Designing a nanobody against a cyanobacterial polyketide cyclase

The target is a polyketide cyclase from Cyanophyceae, or possibly one domain of it: MAHYNFITVWDIDAPIEDVWEQLIHSEDWPQWWPAVQSVIELEKGDEQGIGNIREYHWKTPLSYALSFKTRLVRIEPPILIEGIASGEVEGKGIWELQSIPKGTRVHYYWTVVTTKLWMNLLALLLKPLMEWNHNATMRQGAQGLSQRMDTEVTCQEMADS

The starting binder is a nanobody, numbered sequentially along its chain: QVQLQESGGGLVQAGDSLRLSCTTSGSISSFLAVGWFRQAPGEEREFGASIIFDGRTRYADSVKGRFTISRDNAKNTVYLQMNSLKAEDTAVYYCAAARIAKDTEGPLALYWGQGTQVTVSS

A model of the two together, with the target as the first chain:
């Protein structure tokens, strides 16, 4: 299995509540995030949204399709969204939002393994390609969000700690 | 049918250099990743180096600083420059390449060359 641990930072010149609304309504992501083809709610969660299940269909910058489901396991409006991924990838994604003087800083943590990896030998050949693909996806998201909110959004990739 | 052909192997002395070539029958630019693996007698095939379509490279710790991978799209060739060779570098060296699979079974199609022998005598 190939293991990935990616950290992306978006700095968004908008209030945290406005950024939260764009992120939490992932059913609308296809309207602004080119790599997202569809998001389908399969199950509602409790009153806080815990246990919500959504199925994401992506067309990645490498032009292949990727599908997975998320189960929302932690939500603390407007600062935290944590989901457990299953399907073609398995692991977790965490959105952390923080107010800063210039707007909102978002950290996205994506810690997953691929479930379709058929050869451990070739994982090292493929790893920098998959890193590129993830980072390109997040840059597309930042650009799409910038246009949707009519504001500046910057995107940086960070090494995990 | 895509074919990868390695060349440039041979017998050298420790401390020498060699340059391996991997040439494809199609366009090398159609591959998202190209790399080199090696296999010593009685051992499993191991990763050596890779280069992806945007030029980023990766190396195994055992060869970092001594080997350099590069690509020449005009010649449809990926090179492995091997400097400061050691007896431990003796192996069959294989070129491997990956591109988008056209079917829906997987994201990538993988191709292997037949290998070229490198022997480093001490």
């Amino acid at each position: 299995m190939a293991h990935y641990n990616f950290i992306t930072v978006w700095d968004i010149d908008a209030p945290i509540e406005d950024v939260w609304e764009q992120l939490i309504h992932s059913e609308d992501w296809p309207q602004w995030w080119p790599a997202v083809q569809s998001v389908i709610e399969l199950e509602k969660g409790d009153e806080q949204g815990i246990g919500n299940i959504r199925e994401y269909h992506w067309k990645t910058p490498l032009s292949y399709a990727l599908s997975f489901k998320t189960r929302l396991v932690r939500i603390e409006p407007p600062i935290l969204i944590e989901g457990i991924a299953s399907g073609e990838v398995e692991g977790k994604g965490i959105w952390e939002l923080q107010s800063i003087p210039k707007g909102t800083r978002v950290h996205y943590y994506w810690t997953v393994v691929t479930t379709k990896l058929w050869m451990n030998l070739l994982a090292l050949l493929l790893k920098p390609l998959m890193e590129w693909n993830h980072n390109a996806t997040m840059r597309q998201g930042a650009q799409g969000l910038s246009q949707r909110m009519d504001t500046e959004v910057t995107c940086q990739e960070m090494a995990d700690s | 049918q895509v074919q990868l052909q390695e060349s440039g192997g041979g017998l050298v002395q420790a401390g020498d250099s060699l340059r391996l070539s991997c040439t494809t029958s199609g366009s090398i630019s159609s591959f998202l990743a190209v790399g080199w693996f090696r296999q010593a007698p009685g051992e499993e095939r191991e990763f050596g180096a890779s280069i992806i379509f945007d030029g980023r490279t990766r190396y195994a710790d055992s060869v970092k600083g001594r080997f350099t991978i590069s690509r020449d799209n005009a010649k449809n060739t990926v090179y492995l420059q091997m400097n400061s060779l050691k007896a431990e570098d003796t192996a069959v060296y294989y070129c491997a390449a990956a591109r988008i699979a056209k079917d829906t079974e997987g994201p990538l199609a993988l191709y292997w060359g037949q290998g070229t022998q490198v022997t480093v005598s001490s």

All structures and binding effects here are computed predictions, not experimental findings.

The first variant is p.Ser50Asp + p.Arg56Ser, both in the binder's CDR2. Ser50 grazes the target's Leu124, Leu125 and Pro128, while Arg56 rests against target Trp132. With these mutations, the binder is predicted to grip the target worse, and the starting design remains the current lead. No reliable bound arrangement emerges. Placing a charged aspartate beside nonpolar residues is a plausible cost, though the two mutations are not separated.

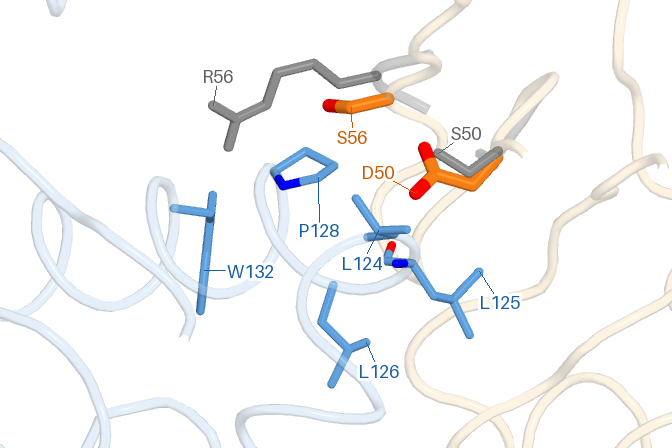
Close-up of p.Ser50Asp + p.Arg56Ser near target Leu124, Leu125, Pro128 and Trp132, with old side chains gray, new ones orange and target residues blue. Only one of the repeated predictions is pictured each time, with dashes for its possible hydrogen bonds; the discussion ignores those that don't recur across predictions.

Next comes p.Thr104Arg + p.Leu110Val, in CDR3. Thr104 has no lasting contact with the target, and Leu110 lies against target Trp118 and Leu122. The pair boosts predicted binding and becomes the current lead. Arg104 makes no lasting contact either, and the smaller Val110 keeps only Leu122, so the contacts do not explain the gain.

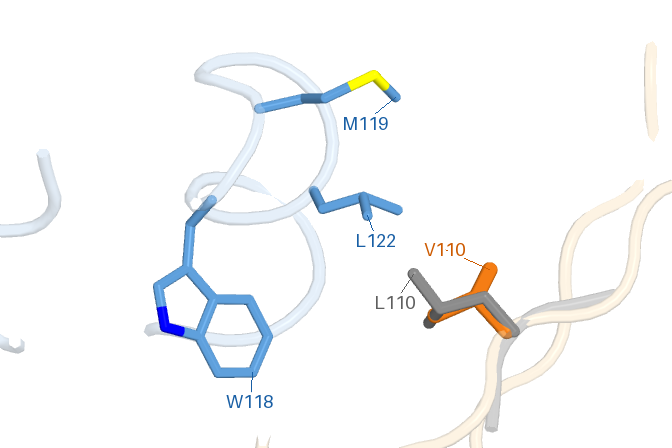
The p.Leu110Val mutation beside target Trp118, Met119 and Leu122.

In p.Ala33Val + p.Leu108Phe, CDR1's Ala33 starts against target Leu125, while CDR3's Leu108 only skims target Trp118, Leu126, Leu129 and Met130. This variant's modelled binding outperforms the current lead, and both mutations carry forward. Val33 keeps Leu125, Phe108 settles against target Tyr64, Leu126, Leu129 and Met130, and binder Ile52 gains target Trp132. Larger hydrophobic side chains probably fill this greasy surface more completely.

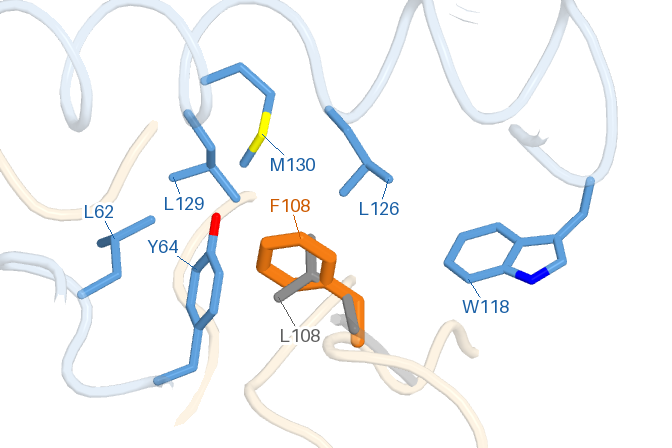
The p.Leu108Phe mutation among target Leu62, Tyr64, Trp118, Leu126, Leu129 and Met130.

Variant p.Ile52Trp + p.Arg58Leu returns to CDR2. Ile52 touches target Pro128, Leu129 and Trp132. Arg58 forms a salt bridge with target Glu131, while also lying against the like-charged Lys127. The variant is predicted to be strongly affinity-lowering and is dropped. The complex cannot be placed with confidence. Tryptophan may be too bulky for the space isoleucine fills, and leucine cannot form the salt bridge.

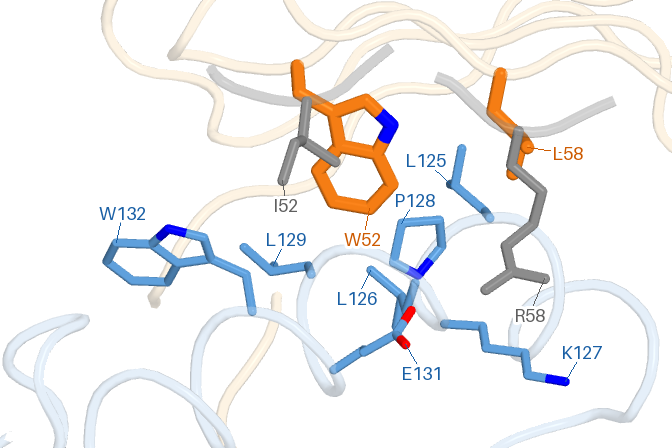
The p.Ile52Trp + p.Arg58Leu pair near target Lys127, Pro128, Leu129, Glu131 and Trp132.

Now consider p.Arg56Ser + p.Lys102Thr + p.Pro107Phe. Arg56 touches target Trp132 but sits near the positive charge of target Arg139. In CDR3, Lys102 has no stable contact and Pro107 meets target Tyr64. The predicted strength of binding grows, making this the current lead. Ser56 and Thr102 stay clear of the target, while Phe107 reaches Tyr64, Leu66 and Glu88. Broader packing and relief of charge repulsion may both help. The tolerance of Ser56 here also points toward Asp50 as the first variant's problem.

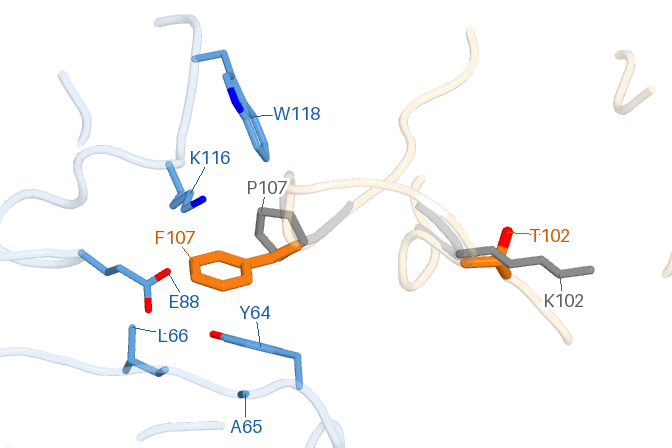
The p.Pro107Phe and p.Lys102Thr mutations, shown with target Tyr64, Leu66 and Glu88.

The mutations p.Phe107Tyr + p.Val110Ile replace the ring touching target Tyr64, Leu66 and Glu88 and the valine touching target Leu122. With them, the binder is expected to grip worse, so the current lead stands. Ile110 keeps Leu122, but Tyr107 holds no consistent contact. Its hydroxyl may be awkward to accommodate, although Ile110 could share the blame.

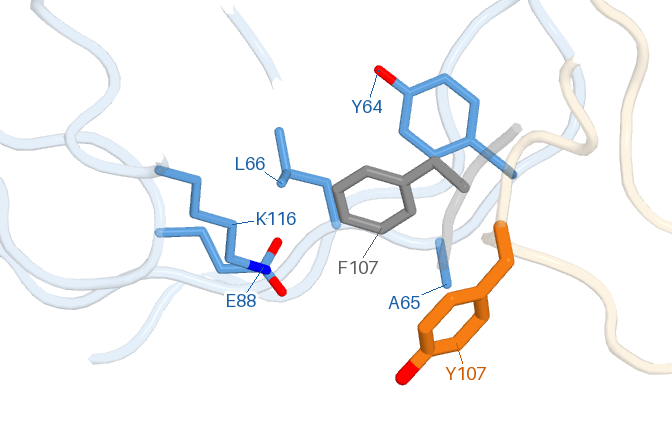
The p.Phe107Tyr mutation near target Tyr64, Leu66 and Glu88.

Variant p.Gly35Ser + p.Phe107Trp + p.Val110Ile changes those same two residues along with CDR1's Gly35, which grazes target Leu125. The combination reduces predicted binding and is set aside. Ser35 still only grazes Leu125, and Ile110 now reaches it. Trp107 keeps target Tyr64 but trades Leu66 and Glu88 for Lys116, while target Leu124 shifts from binder Phe47 to Phe37. The added bulk appears to rearrange the fit without improving it.

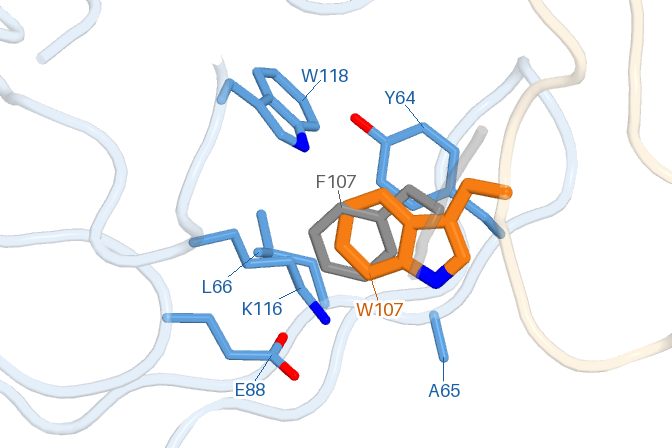
The p.Phe107Trp mutation near target Tyr64, Leu66, Glu88 and Lys116.

In p.Gly106Phe + p.Phe108Leu, CDR3's Gly106 starts without a regular partner, whereas Phe108, in the current lead, touches target Leu62, Trp118, Leu126 and Met130. Modelled binding falls far short of the current lead, which is retained. Phe106 gains target Tyr64, but Leu108 holds only Leu126, and binder Phe107 loses target Leu66 and Glu88. The new ring seemingly cannot replace the one removed, and losing glycine may also constrain the loop.

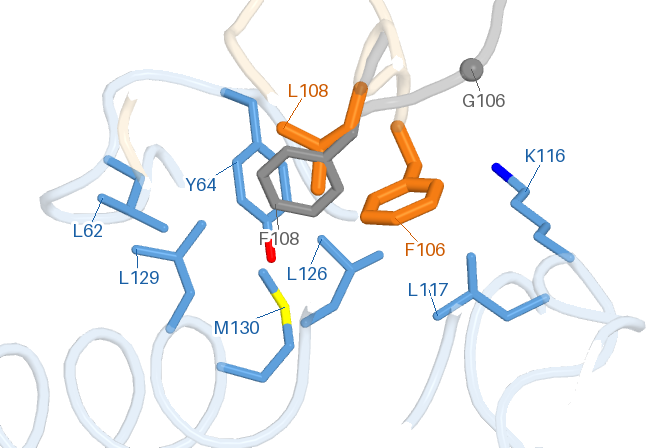
The p.Gly106Phe + p.Phe108Leu pair near target Leu62, Tyr64, Leu126 and Met130.

Variant p.Gly35Asp + p.Phe108Leu alters the glycine beside target Leu125 and the ring spanning target Leu62, Trp118, Leu126 and Met130. It is predicted to be sharply affinity-lowering and is discarded. Asp35 presses against Leu125, and Leu108 again retains only Leu126. Among other shifts, binder Leu32 loses target Leu62 and Phe107 loses target Tyr64. A charge against a leucine probably compounds the poorer packing at 108.

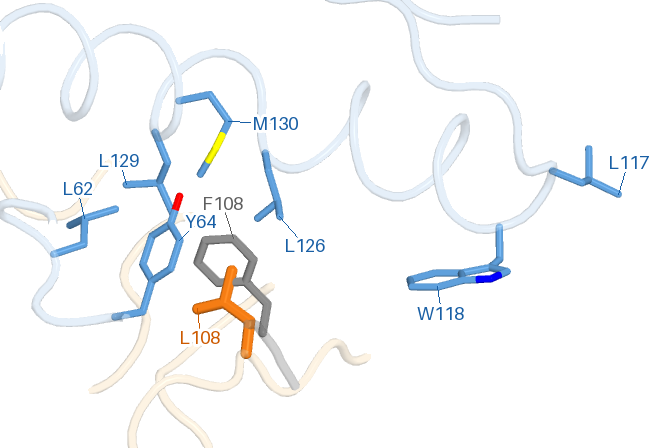
The p.Phe108Leu mutation among target Leu62, Trp118, Leu126 and Met130.

With p.Phe107Ile + p.Phe108Val, the neighboring CDR3 rings both change, one facing target Tyr64, Leu66 and Glu88, the other the patch around target Leu126. The computed strength of binding shrinks greatly, and the current lead stays. Ile107 has no persistent contact, and Val108 touches only Leu126. Together, these shorter, branched side chains probably cover too little surface.

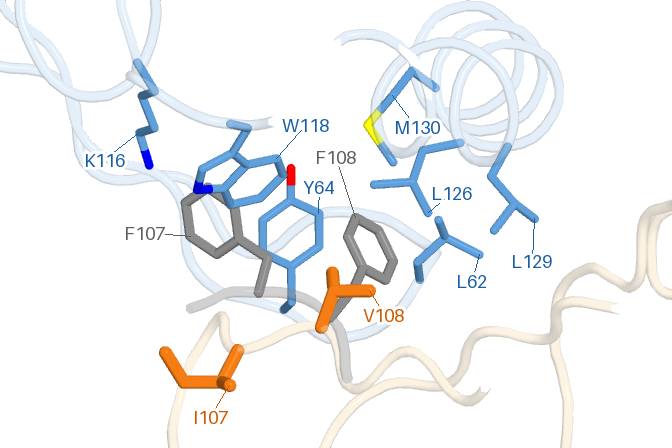
The p.Phe107Ile + p.Phe108Val pair near target Leu62, Tyr64, Trp118, Leu126 and Met130.

Next is p.Asp54Glu + p.Ile100Asn + p.Phe108Tyr. CDR2's Asp54 brushes target Trp132, CDR3's Ile100 lies against target Tyr64, and Phe108 occupies its hydrophobic patch. This binder is predicted to grip far worse and is not kept. Glu54 reaches Trp132, and binder Glu105 gains a salt bridge with target Lys59. However, Asn100 lets go of Tyr64, Tyr108 loses target Leu62, and binder Val33 and Phe107 also shed contacts. Added polarity at nonpolar sites likely outweighs the gains.

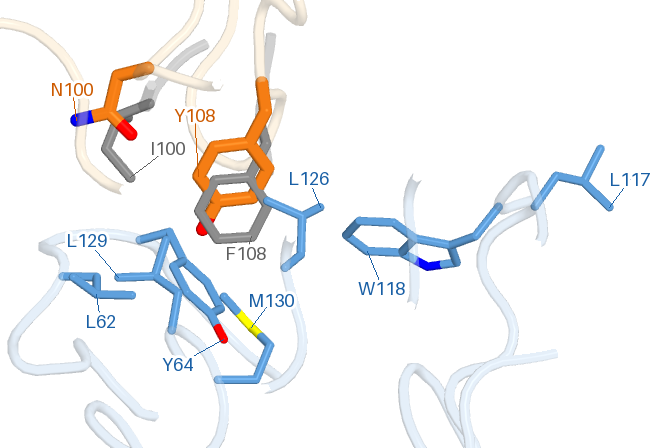
The p.Ile100Asn and p.Phe108Tyr mutations near target Leu62, Tyr64, Trp118, Leu126 and Met130.

Variant p.Val33Met + p.Phe53Trp + p.Val110Leu enlarges a residue in each CDR. Val33 touches target Leu125 and Leu129, Phe53 touches Leu62, Leu129 and Trp132, and Val110 touches Leu122. The mutations greatly reduce predicted binding and are not carried forward. No dependable binding geometry results. Crowding is plausible, perhaps at 33 or 53, since earlier designs accommodate Leu110.

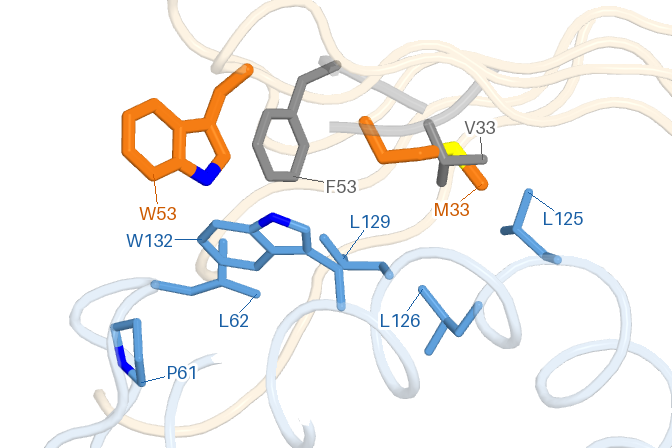
The p.Val33Met and p.Phe53Trp mutations near target Leu62, Leu125, Leu129 and Trp132.

In p.Arg58Ile + p.Phe107Leu, Arg58 starts against target Pro128 and paired with Glu131, and Phe107 against target Tyr64, Leu66 and Glu88. The variant's expected binding underperforms the current lead, which stays in place. Ile58 touches target Lys127 and Pro128, while Leu107 keeps only Tyr64. Binder Phe47 gains target Leu125, but Val33 loses Leu129. The new hydrophobic contacts may not repay the lost salt bridge and thinner packing.

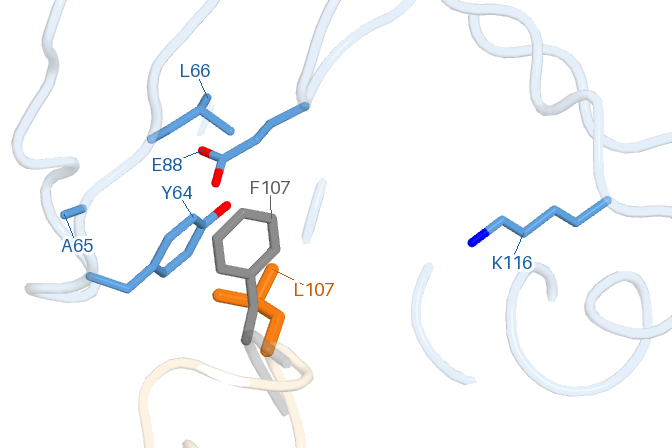
The p.Phe107Leu mutation near target Tyr64, Leu66 and Glu88.

Variant p.Gly106Glu + p.Phe107Ile replaces a glycine with no fixed partner and that same ring at 107. It is predicted to be roughly affinity-preserving and does not displace the current lead. Glu106 makes no stable contact, and Ile107 touches only target Tyr64. The contacts do not explain this tolerance, but it suggests that Val108 was the larger cost when paired with Ile107.

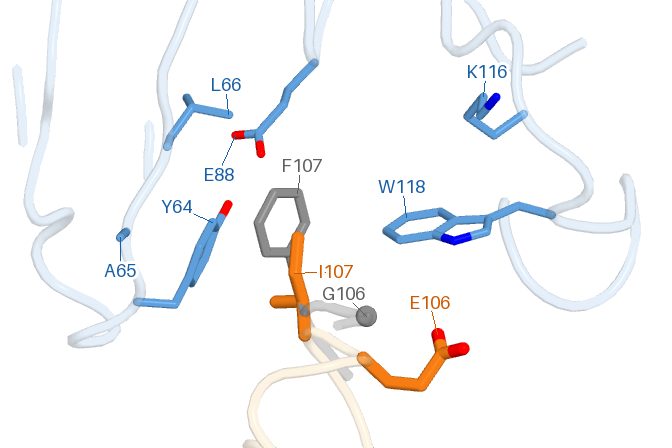
The p.Gly106Glu + p.Phe107Ile pair near target Tyr64, Leu66 and Glu88.

In p.Phe53Ile + p.Phe108Tyr, Phe53 starts against target Leu62, Leu129 and Trp132, and Phe108 against Leu62, Trp118, Leu126 and Met130. The predicted strength of binding shrinks steeply, leaving the current lead unchanged. The binder finds no convincing placement. Removing one ring and adding a hydroxyl to the other may disrupt their shared packing around Leu62.

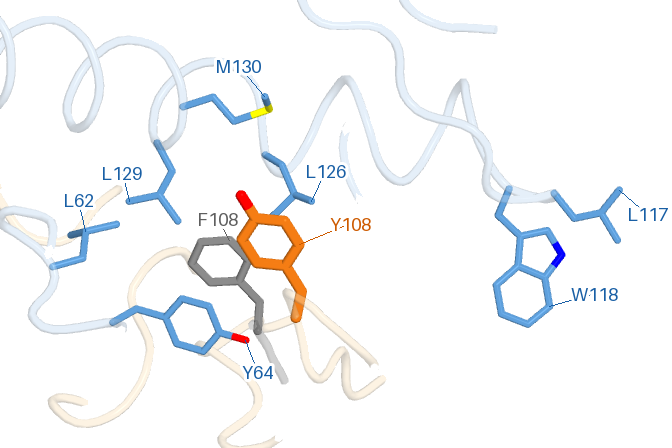
The p.Phe108Tyr mutation among target Leu62, Trp118, Leu126 and Met130.

The best design overall is therefore p.Ala33Val + p.Arg56Ser + p.Lys102Thr + p.Thr104Arg + p.Pro107Phe + p.Leu108Phe + p.Leu110Val. Its predicted binding is far better than the starting design's, with moderate confidence in the modelled interface.

Its sequence is: QVQLQESGGGLVQAGDSLRLSCTTSGSISSFLVVGWFRQAPGEEREFGASIIFDGSTRYADSVKGRFTISRDNAKNTVYLQMNSLKAEDTAVYYCAAARIATDREGFFAVYWGQGTQVTVSS

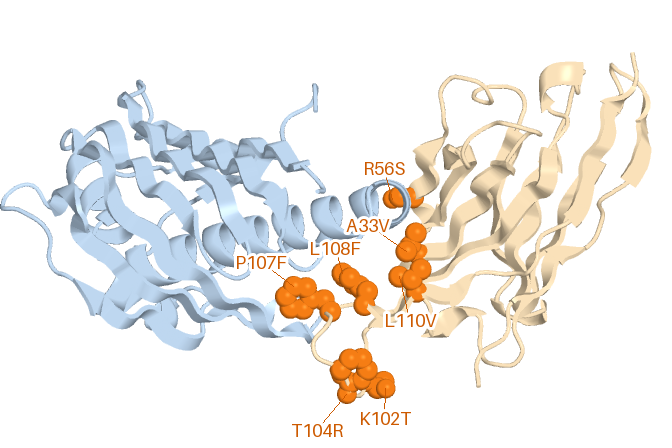
The final complex, with the target pale blue, the binder pale orange and side chains that differ from the start as orange spheres.

For this target, the predictions favor closely fitted hydrophobic side chains over the helical surface from Leu121 to Trp132 and the nearby Leu62, Tyr64 and Trp118. In the binder, phenylalanine at 108 has the most consistent support: every variant replacing it fares far worse, though always alongside other mutations. Phe53 and the aliphatic Leu32, Val33 and Ile52 gather around target Leu129. Val110 covers target Leu122, and the framework's Phe37, Arg45, Phe47 and Trp112 cover target Leu121, Leu124 and Leu125 between them. Ile100 and Phe107 meet target Tyr64, although isoleucine at 107 is tolerated alongside Glu106.

At the edge, the predictions favor binder Arg58 opposite target Glu131 and a small, neutral residue at 56 near target Arg139. They weigh against aspartate at 35 or 50, added polarity at 100 or 108, tyrosine or tryptophan at 107, and extra bulk at 52, at 53 or beyond valine at 33, with each warning inferred from combined mutations.